The target is a DUF3592 domain-containing protein from Cytophagales.

Target sequence: MSKKEEKMKRFLNEGHLALLVGISAFTYFLYIGLNRESITSPKDLVEIEGAYEKHSFKDNTGFKNFTHEYYIWTDNHRNTFQIKADYLNIFNRKNFLSNINLGDKIKFTIPSKSVESLDSKKNIQVTSIEVEGNTYLDKNKVLEIERDIASSKDDYFIGAGFLIAGLFGYLRKRK

Starting minibinder sequence: QEYDYNDDDEYMDLDFALRQARRQIREAAKDNPEKRKKGEREYQKIEKQAFKEFKENGGKAAGTIRSIRAAVPAVIAAL

Modelled complex:
Amino acid sequence: MSKKEEKMKRFLNEGHLALLVGISAFTYFLYIGLNRESITSPKDLVEIEGAYEKHSFKDNTGFKNFTHEYYIWTDNHRNTFQIKADYLNIFNRKNFLSNINLGDKIKFTIPSKSVESLDSKKNIQVTSIEVEGNTYLDKNKVLEIERDIASSKDDYFIGAGFLIAGLFGYLRKRK
Amino acid sequence: QEYDYNDDDEYMDLDFALRQARRQIREAAKDNPEKRKKGEREYQKIEKQAFKEFKENGGKAAGTIRSIRAAVPAVIAAL
Repeated sequence: MSKKEEKMKRFLNEGHLALLVGISAFTYFLYIGLNRESITSPKDLVEIEGAYEKHSFKDNTGFKNFTHEYYIWTDNHRNTFQIKADYLNIFNRKNFLSNINLGDKIKFTIPSKSVESLDSKKNIQVTSIEVEGNTYLDKNKVLEIERDIASSKDDYFIGAGFLIAGLFGYLRKRK
Repeated sequence: QEYDYNDDDEYMDLDFALRQARRQIREAAKDNPEKRKKGEREYQKIEKQAFKEFKENGGKAAGTIRSIRAAVPAVIAAL
């Protein structure tokens, strides 16, 4: 065993890896929790318009097929418009696909903070979808979902759990 | 065929240029159903050739975007 391998094995045996992982995960979840965006009012949303060009709706992608990639493009904005996975249960996908035609006037709402990203290459989350007077993603239901998310303390509990587990792992191995 | 449109700036530039071309052709034909059908057929040819060229050029969009922009006036004139 080389000196490098012996030093690494000693580092792991002293529980430093467990502590490092625990602190890193805690910091990440604390950062997320402190910087959680809050979209709780219609005042936080801005309406934009375009003409429908195309879409891509893919399910069961990414890690263990948990990822859902629902995108819409228009002819007047560079951006990819994305339907957040949290909204898919209230998105009327079937009727959208049956009724949408090239060039149809499409109205989105987006978070007011996303307006600065219009016509950049960034994806923009949409919070409502209306085509020719028909609603396919309801703004008020999206706001209810976002209020539920904003009231959740799950990130803090998850972070605390990682910190406690990391500390426990460190303390066990030190003695 | 399968591009990750979130991670490829060249693909995003090409895609937007194609969407602009399709819109321009559609606007030129908007009051005539037969012109709309012809314009869409011509657009599909432009799109197919553009992606072929993009792949052949190693995923570089600039030359292809120039070709797309040059083709649009010719399609409109032929409507």

Every structure here is computed, and every gain, loss or neutral effect is an estimate from computation rather than a measurement.

## Variant 1: Q1D/N6Y/K30A

In the starting binder, loop residue Asn6 hydrogen-bonds to target Tyr71 and Asn123, while Gln1 and Lys30 make no lasting contact. With these mutations predicted affinity is higher, and the variant becomes the reference, the design to be built on and compared against. Tyr6 lies against target Ser56, Tyr71 and Trp73. An aromatic ring plausibly suits this aromatic patch better than a small amide, although the three mutations are not tested separately.

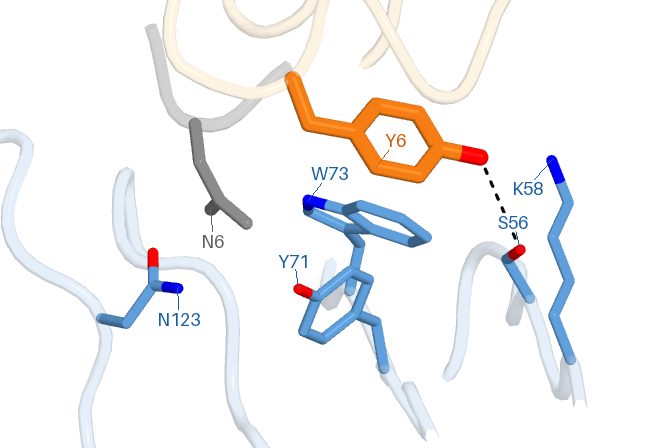
N6Y, with the old side chain in gray, the new one in orange and target residues, including Ser56, Tyr71 and Trp73, in blue. Dashes in these pictures mark polar contacts in a single prediction; the description keeps to bonds found in a majority of the models.

## Variant 2: Y6W/M12L/F16L

Binder Tyr6 covers the aromatic patch. On the first helix, Met12 rests against target Lys121, and Phe16 against His77 and Arg78. The combination brings a large predicted loss, and the reference stands. No reliable bound structure emerges, so the new contacts are unknown and no single mutation can be blamed.

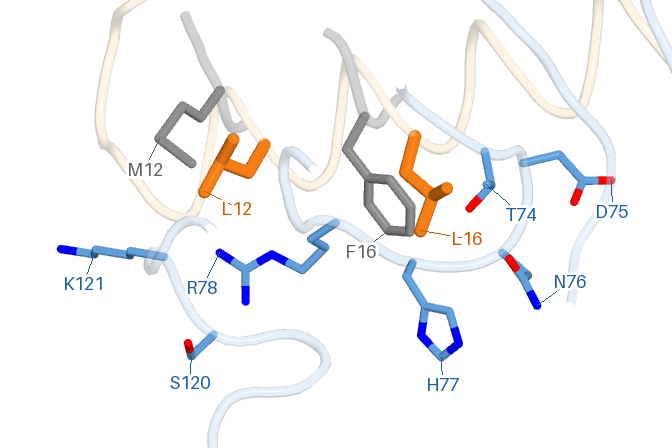
F16L and M12L beside target His77, Arg78 and Lys121.

## Variant 3: F16W

Here only binder Phe16, next to target His77 and Arg78, is replaced. The mutation is computed to be favorable and is carried forward. Trp16 keeps both neighbors and also reaches Asp75 and Asn76, so the larger indole ring probably helps by covering more of this target loop.

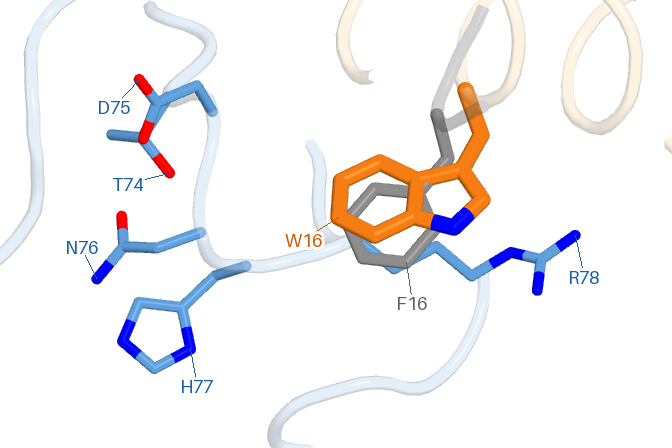
F16W beside the target loop from Thr74 to Arg78.

## Variant 4: E2M/D9P/E47G

In the reference, Asp9 of the binder's first helix forms a salt bridge with target Lys121. Glu2, in a loop, and Glu47, in the second helix, have no stable partner on the target. The result is a predicted gain, making this the new reference. Pro9 only grazes Lys121, and Met2 and Gly47 form no persistent contacts, so the interface does not explain the gain. Proline might favor the start of the helix, but its effect is not isolated.

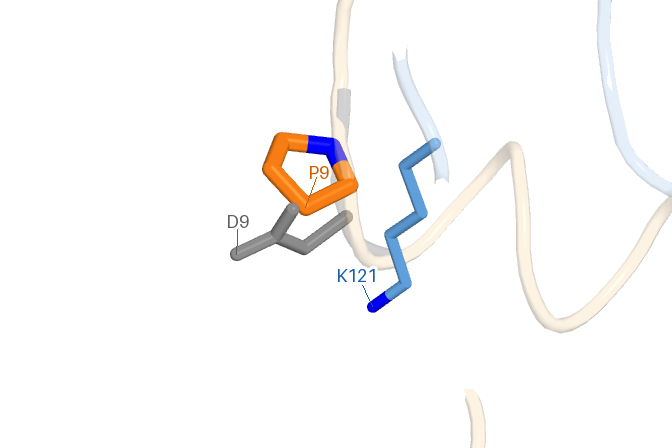
D9P near target Lys121.

## Variant 5: M2E/Q20R/S67N

Of these binder residues, only Gln20 engages the target, through a hydrogen bond to the backbone of Asp75. Predicted affinity is lower, and the mutations are dropped. None of the new side chains makes a lasting contact. The missing hydrogen bond is a plausible cause, though the other two mutations may contribute.

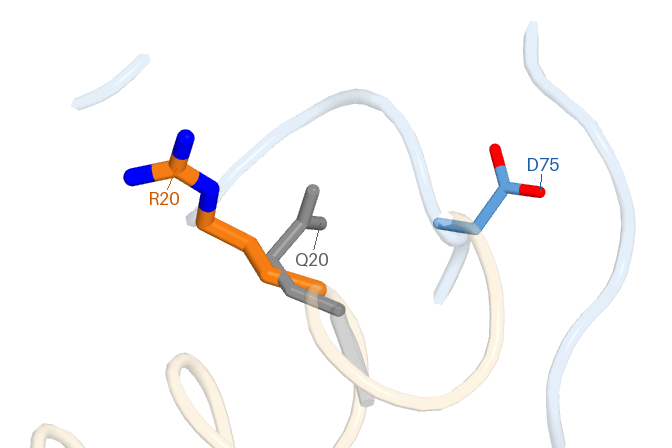
Q20R near target Asp75.

## Variant 6: W16A

This mutation reduces binder Trp16, which spans target Asp75 to Arg78, to a methyl group. It is computed to be strongly unfavorable and is not kept. The binder can no longer be placed with confidence, which suggests that the ring is a main anchor of the complex.

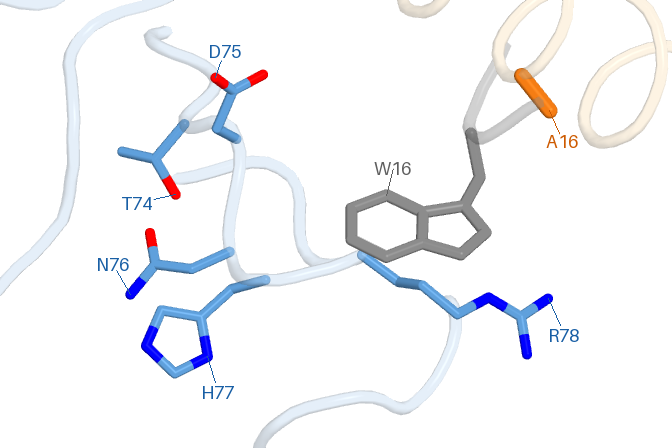
W16A beside target residues Thr74 to Arg78.

## Variant 7: M12Q/D15R/E40Y

Binder Met12 contacts target Lys121, Asp15 on the same helix pairs with Lys54, and Glu40 on the second helix just brushes Leu102. A large predicted loss follows, leaving the reference in place. The binding geometry is uncertain. Arg15 would put a positive charge near Lys54, so repulsion is a reasonable but unproven explanation.

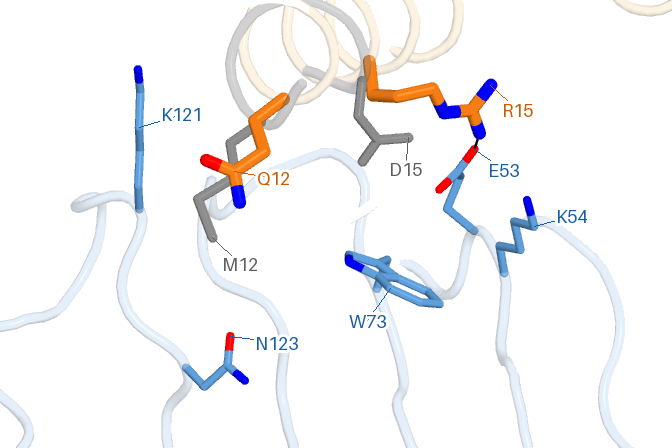
D15R and M12Q near target Glu53, Lys54, Trp73 and Lys121.

## Variant 8: D7G

Loop residue Asp7 of the binder makes only marginal contact with target Asn123. Predicted affinity is essentially unchanged, and the reference is retained. Gly7 has no stable partner, while binder Tyr3 now settles against target Lys58. The aspartate side chain appears dispensable.

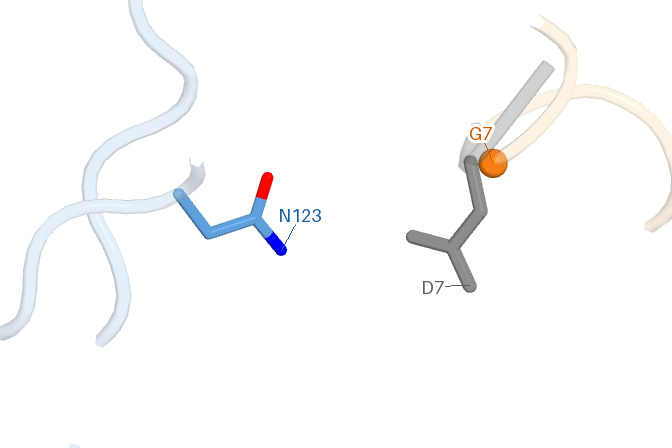
D7G near target Asn123.

## Variant 9: R22Q

Arg22, on the binder's first helix, forms a salt bridge with target Glu53, hydrogen-bonds to its backbone and leans against Leu102. The mutation is computed to be unfavorable and is set aside. Gln22 still meets Leu102 but loses both links to Glu53, probably because it is shorter and uncharged.

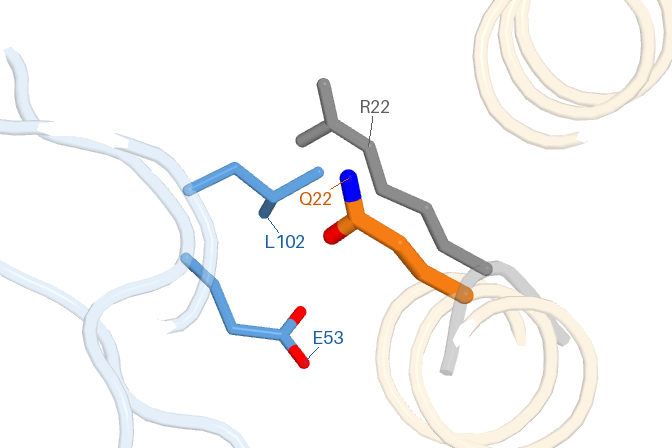
R22Q with target Glu53 and Leu102.

## Variant 10: D15E

Binder Asp15, the salt-bridge partner of target Lys54, is lengthened by one methylene group. Predicted affinity is much lower, so aspartate stays. Glu15 still pairs with Lys54, and the contacts therefore do not account for the loss. The longer, more flexible side chain may fit less well; negative charge alone seems insufficient.

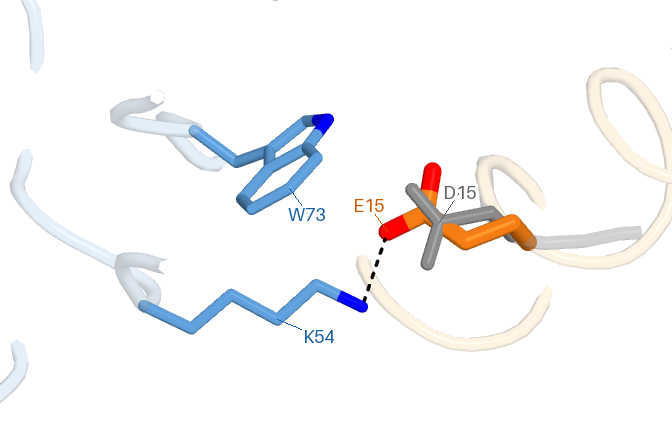
D15E with target Lys54 and Trp73.

## Variant 11: D1S/Y3F/R23L

In the binder's opening loop, Asp1 has no regular partner and Tyr3 lightly touches target Glu69. Arg23, on the first helix, lies against target Asp75 and hydrogen-bonds to its backbone. The combination is computed to be about neutral and is not adopted. Ser1 and Phe3 make no steady contact, and Leu23 stays against Asp75 without the hydrogen bond. That bond seems to matter little, unless the other mutations offset its removal.

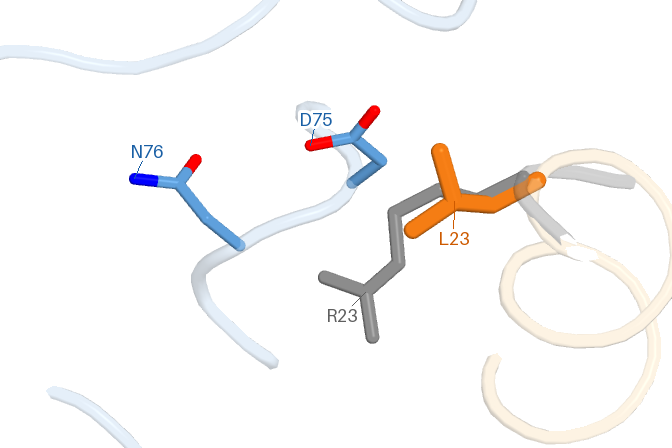
R23L near target Asp75 and Asn76.

## Variant 12: Y3F/D15P/R26H

Binder Tyr3 skims target Glu69, and Asp15 pairs with Lys54. Arg26, farther along the first helix, forms salt bridges with Glu53 and Asp75 and contacts Leu102. The predicted loss is large, the reference stands, and no dependable complex is obtained. Proline removes the charge at position 15 and may distort the helix, while a short, mostly neutral histidine is unlikely to bridge the two acids. Either could be responsible; Y3F appears tolerated in variant 11.

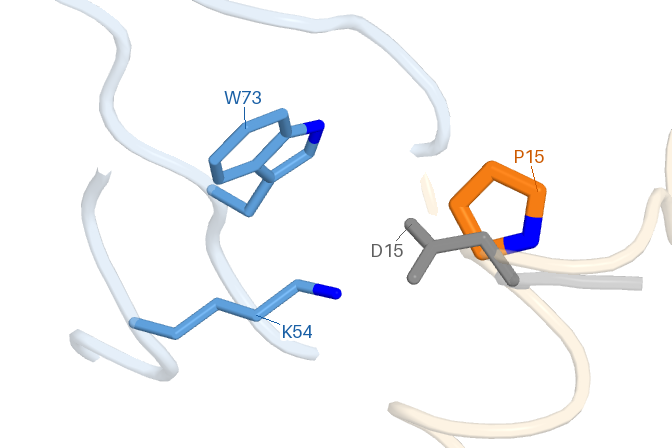
D15P near target Lys54 and Trp73, with the variant superimposed on the reference's bound position.

## Variant 13: D13S/D15Y/W16Q

Binder Asp13 forms salt bridges with target Arg78 and Lys121, Asp15 forms one with Lys54, and Trp16 covers the loop from Asp75 to Arg78. Replacing all three is computed to be highly unfavorable, and the variant is discarded. Its placement on the target is unresolved. Removing two acids and the indole together probably leaves too little to hold the helix.

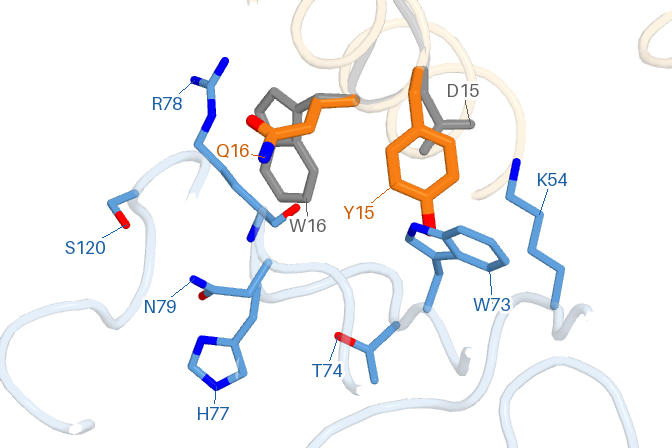
D15Y and W16Q near target Lys54, Trp73, His77 and Arg78, with the variant superimposed on the reference's bound position.

## Variant 14: Y6L/D15W/R22Y

Binder Tyr6 sits on the aromatic patch, Asp15 pairs with target Lys54, and Arg22 engages Glu53 and Leu102. Predicted affinity is far lower, and the reference is kept.

Leu6 retains target Tyr71 and Trp73 but not Ser56. Trp15 lies against Glu53, Lys54 and Trp73, and Tyr22 meets Glu53, Leu102 and Gly103, hydrogen-bonding to the glycine backbone. Binder Met2, Tyr3 and Tyr43 also gain contacts, but Met12 leaves target Lys121, and Trp16 and Gln20 lose Asp75. The added contacts apparently cannot make up for these changes and the missing salt bridges at positions 15 and 22.

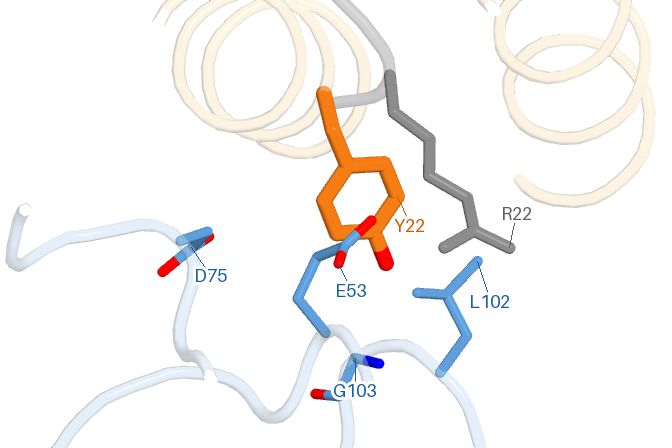
R22Y among target Glu53, Asp75, Leu102 and Gly103.

## Variant 15: Y6D/M12D/W16F

These mutations replace binder Tyr6 on the aromatic patch, Met12 beside target Lys121 and Trp16 on the Asp75 to Arg78 loop. They produce a large predicted loss and are not retained. Asp12 stays near Lys121 and gains a salt bridge with Arg78, but Asp6 disengages and Phe16 contacts only Arg78. Binder Gln20 and Arg23 also lose their hydrogen bonds to the Asp75 backbone. The new ion pair probably cannot compensate for so much lost aromatic contact.

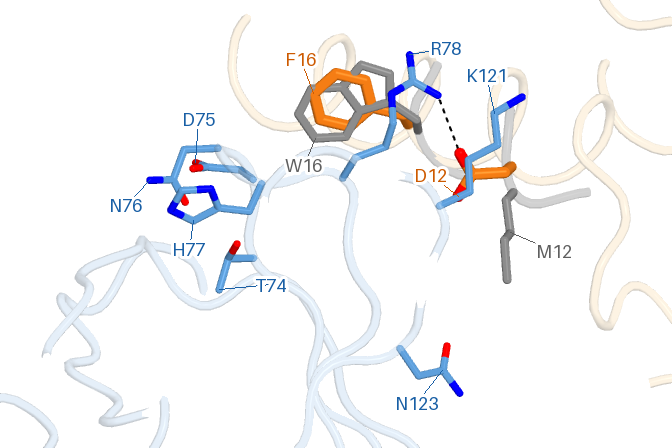
W16F and M12D near target His77, Arg78 and Lys121.

## Variant 16: W16F

Binder Trp16, lying along target Asp75 to Arg78, reverts to phenylalanine with no other change. Predicted affinity is lower, so tryptophan remains. Phe16 touches His77 and Arg78 but not Asp75 or Asn76, and the hydrogen bonds from binder Gln20 and Arg23 to Asp75 again disappear. The indole may thus help seat neighboring residues too. The predicted loss is smaller than in variant 15, implicating Y6D, M12D or both there.

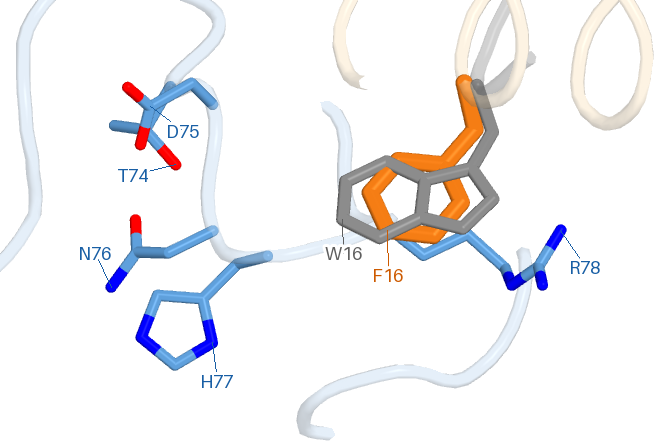
W16F beside target residues Thr74 to Arg78.

## What the target favors

The best design is variant 4, which carries Q1D/E2M/N6Y/D9P/F16W/K30A/E47G. Its predicted affinity is much higher than that of the starting binder, and its interface is modeled with confidence.

Final sequence: DMYDYYDDPEYMDLDWALRQARRQIREAAADNPEKRKKGEREYQKIGKQAFKEFKENGGKAAGTIRSIRAAVPAVIAAL

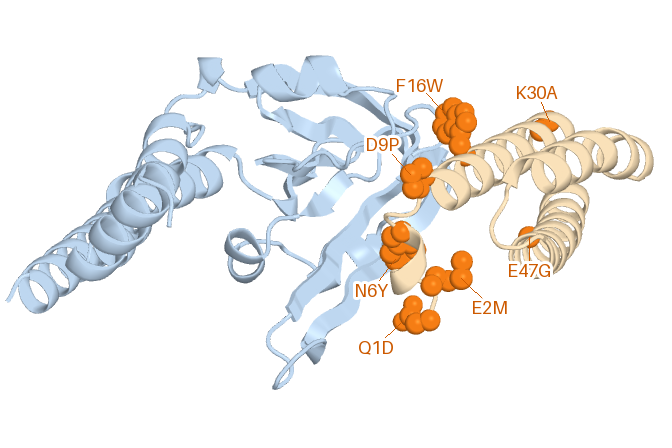
The final complex, with the target in pale blue, the binder in pale orange and side chains that differ from the start as orange spheres.

The predictions favor a large aromatic side chain at binder position 16, against target Asp75 to Arg78: tryptophan does better than phenylalanine and far better than alanine. They also favor tyrosine at position 6, against target Tyr71 and Trp73, though that evidence comes only from combined mutations.

Along the first helix, the predictions favor complementary charges. Binder Asp15 faces target Lys54, and every variant that replaces it, even with glutamate, shows a large predicted loss. Arg22 is preferred to glutamine opposite target Glu53. The modeled interface also uses Asp13 against target Arg78 and Lys121, Met12 against Lys121, Arg26 against Glu53 and Asp75, and Gln20 at the Asp75 backbone, although none is tested alone. Arg19, never mutated, contacts target Glu53 and Trp73 and hydrogen-bonds to the backbone of Thr74, His77 and Arg78.

Binder positions 1, 3, 7 and 23 appear more tolerant. The predictions argue against shrinking Trp16, altering Asp15 or trading the salt bridges at positions 15 and 22 for aromatic bulk.